# A minibinder for a cyanobacterial nucleotidyltransferase domain

This site asks a binder to handle two kinds of chemistry side by side. A helix presents aromatic rings, which favor being covered, while nearby strands and loops carry acidic groups, which are costly to take out of water without a polar partner. The target is a polymerase beta nucleotidyltransferase domain-containing protein from Cyanophyceae, and the binder is a helical minibinder of 78 residues.

Target sequence: MGKFSADAMQRYILTAKQREQQTLQRRQDRQAQAMMIASTAAQLLRDLFGASRVVVFGSLVSDRFNEASDIDLAVWDLPESRYFQAVGKLQGLSELAIDLVRVETASADLLGAIGQGTEL

Starting binder: PVLMKDLAELFYSIAFRYQDKGELPTKKELKRLKKAILSMDKKYIKQIKGVILLLKEHGGPQELIEFAEKMVEELEKQ

Folding the sequences together gives this model.
Amino acid sequence: MGKFSADAMQRYILTAKQREQQTLQRRQDRQAQAMMIASTAAQLLRDLFGASRVVVFGSLVSDRFNEASDIDLAVWDLPESRYFQAVGKLQGLSELAIDLVRVETASADLLGAIGQGTEL
Amino acid sequence: PVLMKDLAELFYSIAFRYQDKGELPTKKELKRLKKAILSMDKKYIKQIKGVILLLKEHGGPQELIEFAEKMVEELEKQ
């Protein structure tokens, strides 16, 4: 194995590591941006719609978040009669879909996922 | 091209007016919805079906739900 072959292999490895780091950084940036959107959504739900508590859950609080992921929010004390107004308002904040769950009607499995989420 | 957020907002504005005032979707709104759905990339079909499910679960207007289901079927066939 000549010096040229060893140098070429080293450059190939460094380029591959650079691409991996760039991919990780872009995912972290998207996740941080989505968390800021979720926090803004929580503020709107409390301030405009009288919600008492909001939790973000699902992929956004995991290592599986990607560009196709939804923002999953659970909300306490949002009346059913205001649900569509609230979710419509929130969707204006994001290119990602926002799934808004009223905990008063959530299934047991969903409540388990919500329990692993982050309060906003 | 129509963004998924714009499509979701259209669905929810129609559903909110129905929930608030009992008013059914207008012909103009359904025409906008048809154009919007049929312009979407097929990769969004899961998300569109998710919005339709929320409409069903939260008492959205049946006319909107049935119309949207038909448009999703048309998008699937493209």

None of these binders has been made or assayed; all structures and binding effects are predictions. Each step mutates the parent sequence, meaning the best design so far, and is judged against it. Mutations are always in the binder.

## Helix 1 against the target helix

Step 1 is E9G, in binder helix 1. Glu9 rests against target Gln91 and hydrogen-bonds to the backbone of target Gly92. The predicted effect of E9G on binding: a probable improvement. Gly9 has no lasting contact, and binder Tyr12 loses touch with target Phe84, so the contacts do not explain the gain. E9G enters the parent sequence.

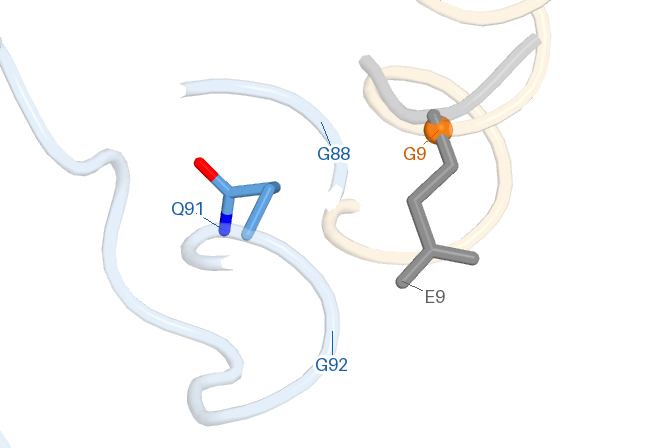
E9G beside target Gly88, Gln91 and Gly92, with the old side chain in gray, the new residue in orange and target residues in blue. These views use one predicted model apiece and draw its polar contacts as dashes; only those that persist from model to model count as bonds in the text.

## Helix 3 beside the aromatic pair

Step 2 brings us to L54F, in helix 3, where Leu54 only grazes target Tyr83, Phe84 and Asp99. The mutation is predicted to hurt binding badly. No reliable bound arrangement emerges, perhaps because a rigid ring fits poorly between the target's helix and strand. The parent keeps Leu54.

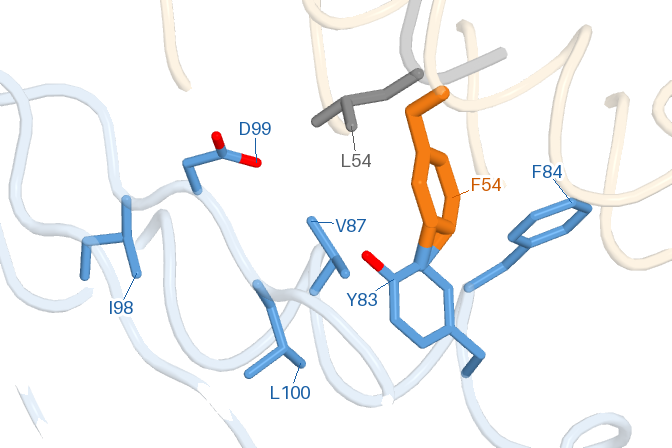
L54F among target Tyr83, Phe84, Val87 and Asp99.

Step 3 combines M4K and L55F. Met4, in helix 1, brushes target Glu95, and Leu55, in helix 3, lies against target Phe84. What happens to predicted binding is that it falls sharply, and neither mutation is kept. The complex is too uncertain to read contacts from. Crowding at Phe84 is plausible, but the two effects cannot be separated.

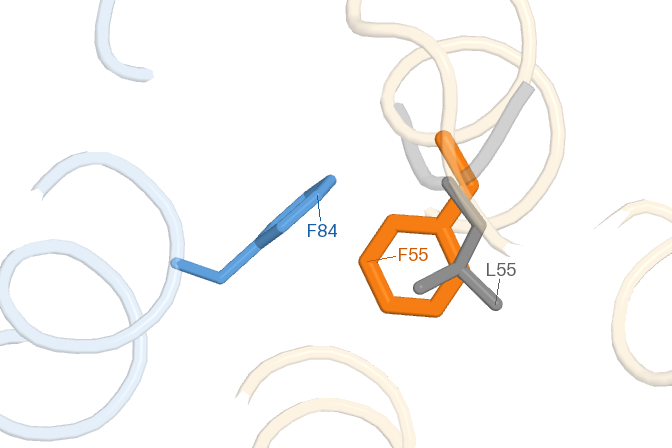
L55F next to target Phe84.

Step 4 is H58R. His58, late in helix 3, hydrogen-bonds to target Glu80 and nestles against Glu80, Tyr83 and Phe84. Following H58R, the binder is expected to hold the target far less tightly, so the parent stands. The variant has no dependable placement. Although arginine could pair with Glu80, this spot may need a ring more than a charge.

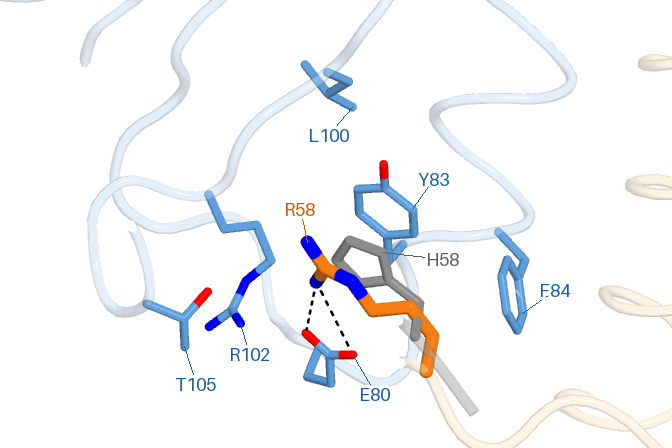
H58R with target Glu80, Tyr83, Phe84 and Arg102.

Step 5, H58D, replaces the same histidine beside target Glu80, Tyr83 and Phe84. Of the parent sequence and this variant, the better predicted binder is the parent, by a wide margin. Again no convincing complex forms. Aspartate would offer the rings little surface and probably repels Glu80.

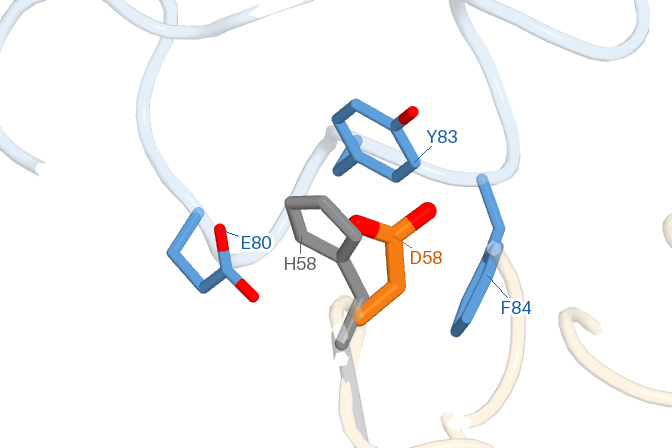
H58D overlaid on the parent's pose, near target Glu80, Tyr83 and Phe84.

## The binder's N-terminus and the target's acidic edge

Step 6 pairs L3N with L54R. Leu3, in the N-terminal loop, leans on target Glu95, while Leu54 skims target Tyr83, Phe84 and Asp99. The computed consequence for complex formation: a large gain, and both mutations are carried forward.

Asn3 hydrogen-bonds to Glu95, and Arg54 lies along Tyr83 while forming a salt bridge with Asp99. Binder Met4 and Lys5 pick up target Ala97 and Gly92 respectively, though binder His58 lets go of target Glu80. Each mutation gives an acid a polar partner in place of a hydrocarbon, a likely benefit that cannot be assigned to either alone.

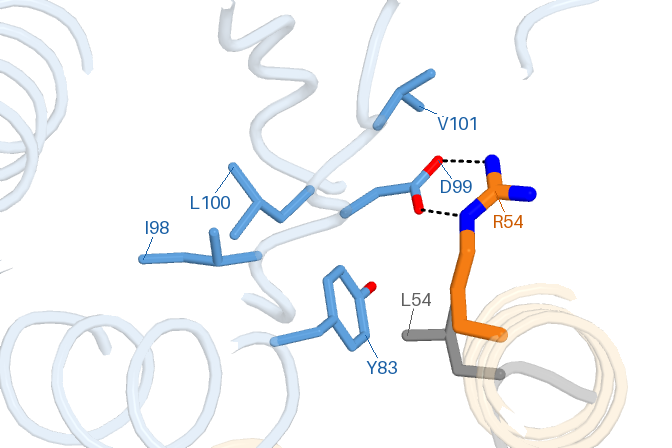
L54R with target Tyr83, Asp99 and Val101.

Step 7 is M4Q, at a methionine now resting on target Ala97. Its predicted effect on binding: probably a wash. Gln4 keeps that contact and hydrogen-bonds to the backbone of target Ser69, but binder Gln47 loses its own bond there, and binder Lys5 leaves target Gly92. The exchanges seem to cancel, and Met4 stays.

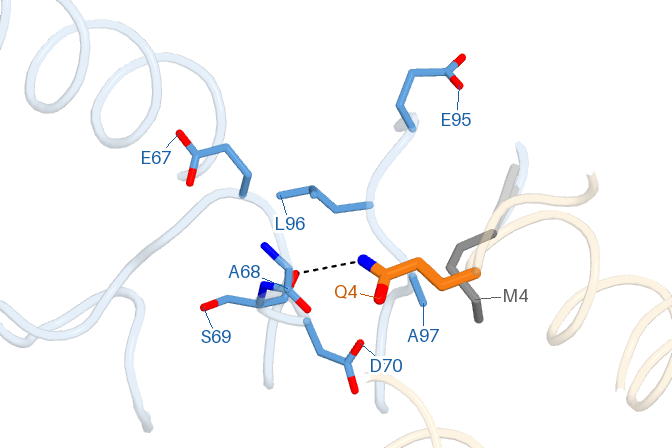
M4Q near target Ser69, Glu95 and Ala97.

For step 8, consider Y44D with R54K, both in helix 3. Tyr44 covers target Ala68, and Arg54 engages target Tyr83 and Asp99. The pair is predicted to hurt binding severely and is dropped. Asp44 makes no stable contact, while Lys54 keeps the salt bridge but loses Tyr83. Either loss of packing could matter, as could a new negative charge near an acidic target loop.

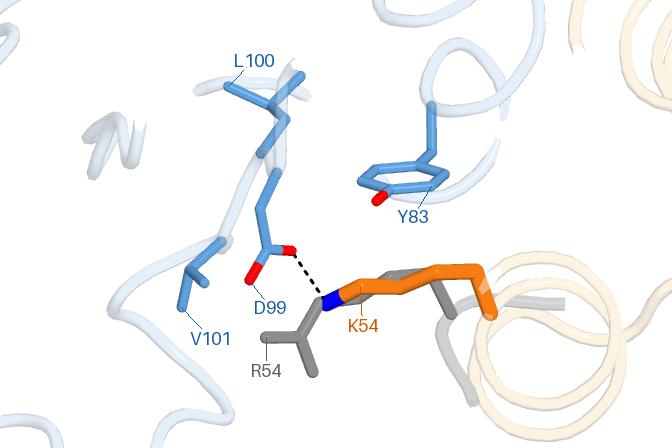
R54K beside target Tyr83 and Asp99.

Step 9 makes G50K and H58Y in helix 3. Gly50 has no regular partner, and His58 sits against target Tyr83 and Phe84. What happens to modelled binding is that it goes up, and both mutations join the parent sequence.

Lys50 forms salt bridges with target Asp70, Asp72 and Asp99. Tyr58 retains the aromatic contacts, reaches target Glu80 and Arg102, and hydrogen-bonds to the Arg102 backbone. A cation suits the aspartate cluster and a longer ring can span more surface, so either or both may be responsible.

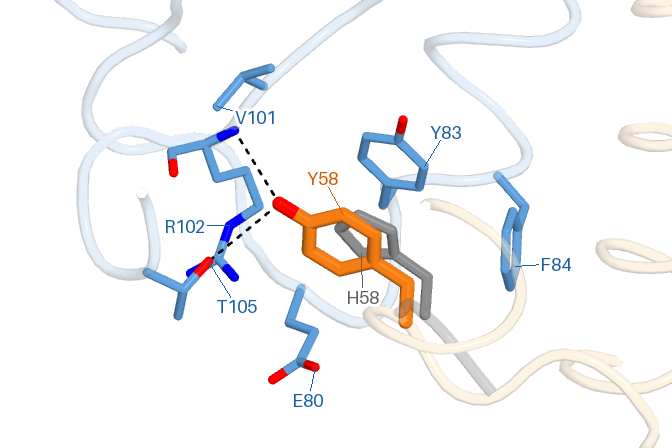
H58Y with target Glu80, Tyr83, Phe84 and Arg102.

Step 10 couples R54Y with Y58L. Arg54 links target Tyr83 and Asp99, and Tyr58 touches target Glu80, Tyr83, Phe84 and Arg102. Following these mutations, the binder is predicted to bind much more weakly, and the parent is retained. No trustworthy pose results. Removing both the charge at 54 and the ring at 58 is a likely cause, in unknown proportions.

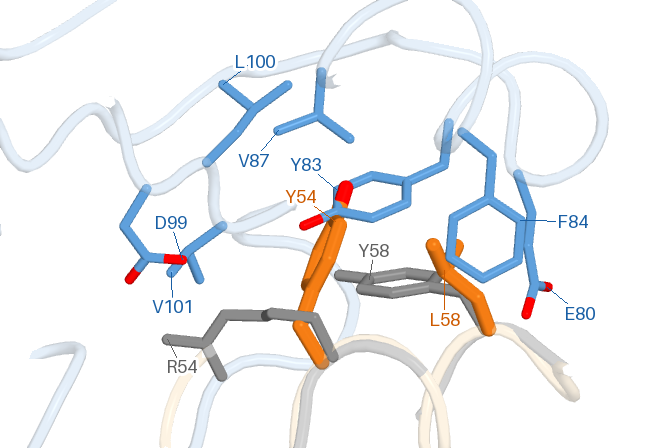
R54Y and Y58L overlaid on the parent's pose, with target Glu80, Tyr83, Phe84 and Asp99.

## The rim and the helix 3 face

Step 11 introduces K5S and L55I. Lys5, in helix 1, lies across target Glu95 and Ala97, and Leu55 meets target Phe84. Of parent and variant, neither is the clearly better predicted binder, so the parent stays. Ser5 hydrogen-bonds to the backbone of target Ser94 and pairs main chain to main chain with Glu95, while Ile55 hardly reaches Phe84. A gain may offset a loss, or both may be small.

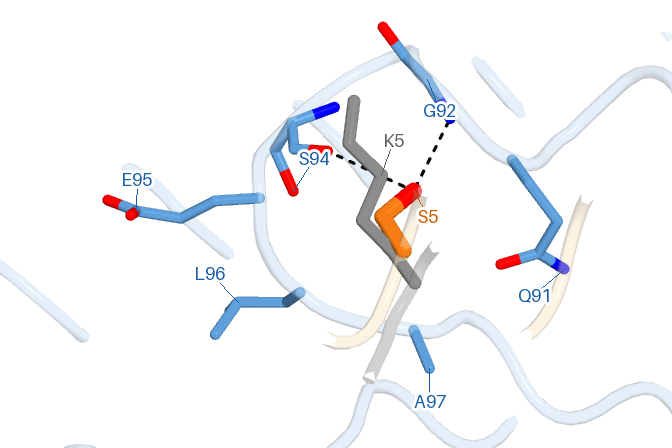
K5S along target Ser94, Glu95, Leu96 and Ala97.

Step 12 is G60F, in the loop after helix 3, where Gly60 has only glancing contact with target Phe84. The expected consequence for complex formation: a loss, so Gly60 remains. Phe60 finds no steady partner, and binder Tyr58 loses its hydrogen bond to target Arg102. Glycine may permit a turn that positions the end of the helix.

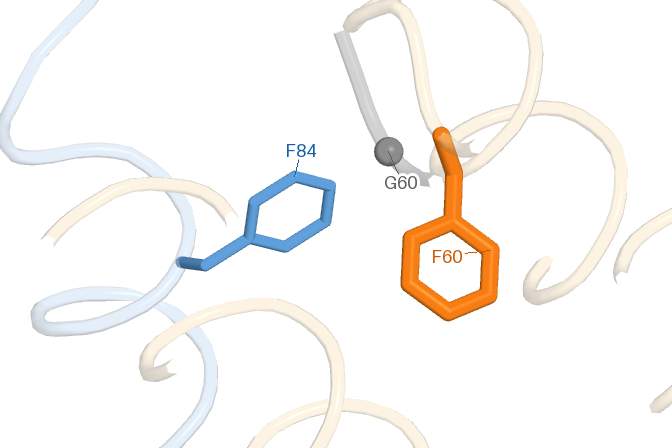
G60F and target Phe84.

Step 13 joins R54W to G60V, replacing the arginine on target Tyr83 and Asp99 and the glycine at the fringe of target Phe84. The predicted effect on binding: a probable impairment, and a large one. The variant cannot be placed with confidence and is set aside. Phenylalanine, tyrosine and tryptophan at 54 all accompany this result, suggesting that rings fit badly, although Val60 may contribute here.

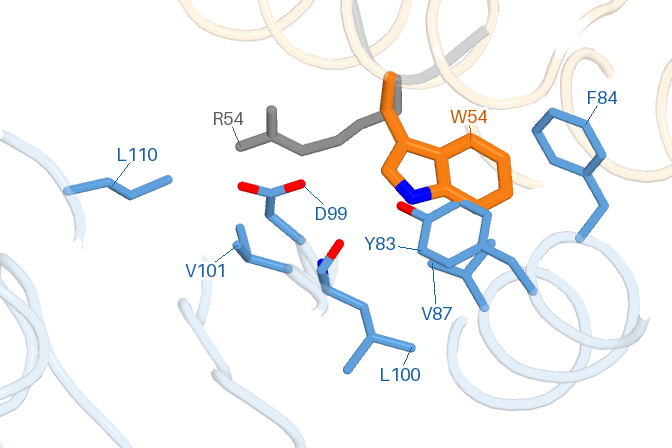
R54W overlaid on the parent's pose, among target Tyr83, Phe84, Asp99 and Leu110.

Step 14 turns to A15D with Q47L. Ala15, in helix 1, abuts target Phe84. Gln47, in helix 3, hydrogen-bonds to the backbone of target Ala68 and touches target Asp70. Together the mutations are predicted to damage binding greatly, and neither is adopted. There is no credible complex to inspect, but a carboxylate pressed against Phe84 would probably be costly, and a leucine side chain cannot make the glutamine's bond.

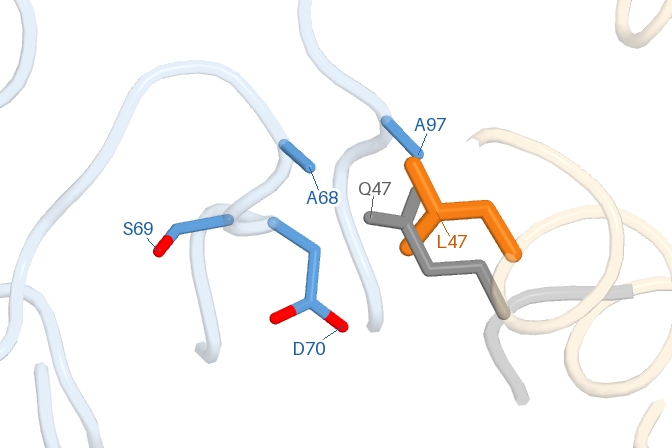
Q47L near target Ala68, Ser69, Asp70 and Ala97.

Step 15, R54N, changes only the arginine that spans target Tyr83 and Asp99. What happens to computed binding is that it goes down, so Arg54 stays. Asn54 still touches Tyr83 and hydrogen-bonds to both residues, but the salt bridge is gone. Neutral hydrogen bonds appear to be an incomplete substitute for a long, charged side chain.

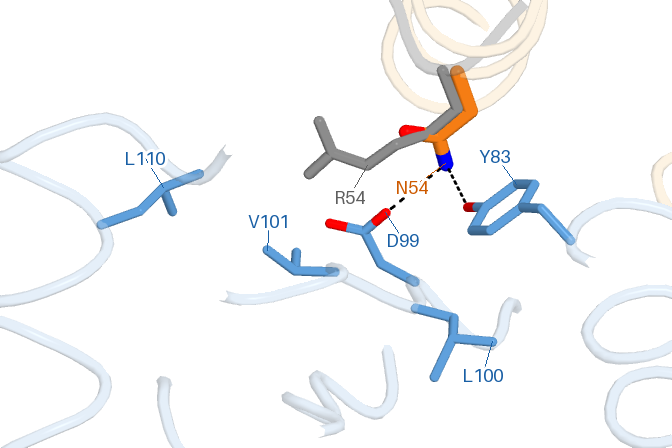
R54N with target Tyr83, Asp99 and Leu100.

Step 16 combines Q47R and G60K. Gln47 contacts the target's Ala68 backbone and Asp70, and Gly60 just reaches target Phe84. Following this pair, binding is expected to be far weaker, leaving the parent unchanged. Arg47 forms a salt bridge with Asp70 but gives up the backbone bond, Lys60 stays marginal, and binder Tyr58 again loses its bond to target Arg102. The echo of G60F hints at a disturbed binder loop, without clearing Arg47.

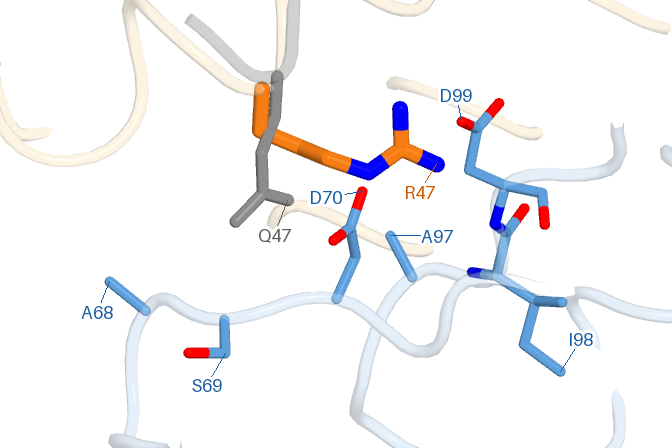
Q47R beside target Ala68, Asp70 and Asp99.

Step 17 is L55R, at the leucine against target Phe84. Of the two sequences, the parent is predicted to bind far better and is kept. Arg55 still touches Phe84, but binder Tyr12 loses target Val87 and Gln91, and binder Lys5 loses target Ala97. A long, charged residue in this nonpolar cluster may unseat helix 1.

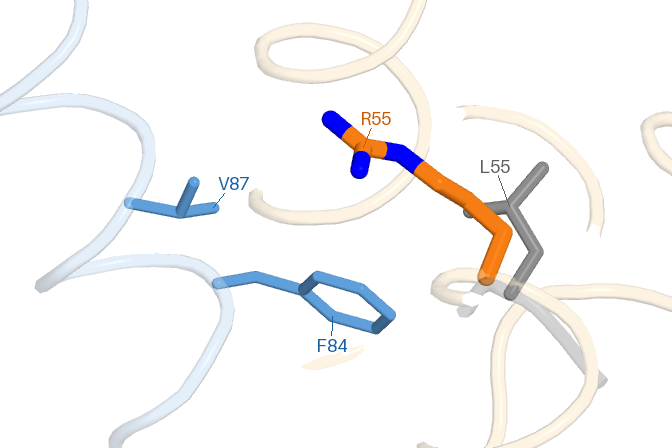
L55R with target Phe84 and Val87.

Step 18 makes K5R and Q47L. Lys5 rests on target Glu95 and Ala97, while Gln47 engages target Ala68 and Asp70. The predicted consequence for complex formation: no clear difference, and the parent stands. Arg5 lies along target Gln91, Ser94 and Glu95 and bonds to the Ser94 backbone, while Leu47 keeps only Asp70. Unless Arg5 is masking a large cost, Leu47 is tolerated, which points to A15D as the main problem in step 14.

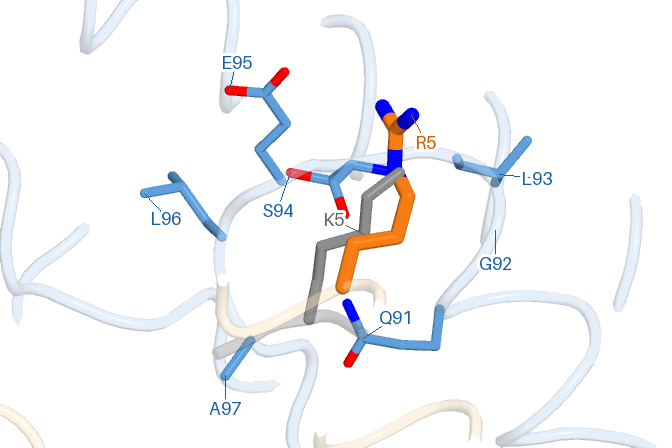
K5R along target Gln91, Ser94 and Glu95.

## The whole interface

The best design overall comes from step 9 and carries L3N, E9G, G50K, L54R and H58Y. It is predicted to bind far better than the starting sequence, with a confidently modelled interface.

Final binder: PVNMKDLAGLFYSIAFRYQDKGELPTKKELKRLKKAILSMDKKYIKQIKKVILRLKEYGGPQELIEFAEKMVEELEKQ

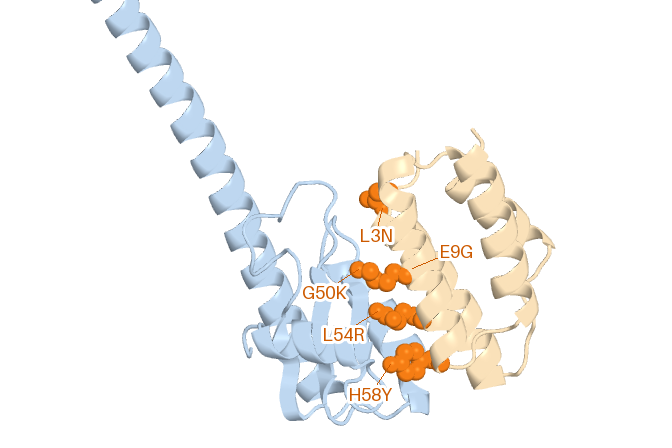
The final complex, with the target in pale blue, the binder in pale orange and side chains that differ from the start as orange spheres.

The predictions favor an uncharged, largely nonpolar cradle for target Phe84, built from binder Tyr12, Ala15, Phe16, Gln19, Leu55 and Tyr58. Position 55 does best with an aliphatic residue, position 58 with a ring that can hydrogen-bond, and position 15 probably with something small and nonpolar. Beside this cradle they favor Lys50 facing target Asp70, Asp72 and Asp99, and Arg54 serving both target Tyr83 and Asp99.

The rim looks more forgiving. Binder Asn3 partners target Glu95 and binder Tyr44 covers target Ala68, though neither is tested alone, while positions 4, 5 and 47 accept some substitutions. Glycine is preferred to glutamate at 9 and to every replacement tried at 60.

The predictions disfavor aromatic rings at 54, arginine at 55, arginine or aspartate at 58, and probably an acid at 15. Added positive charge is favored where it meets the target's aspartates while leaving the packing around Phe84 intact.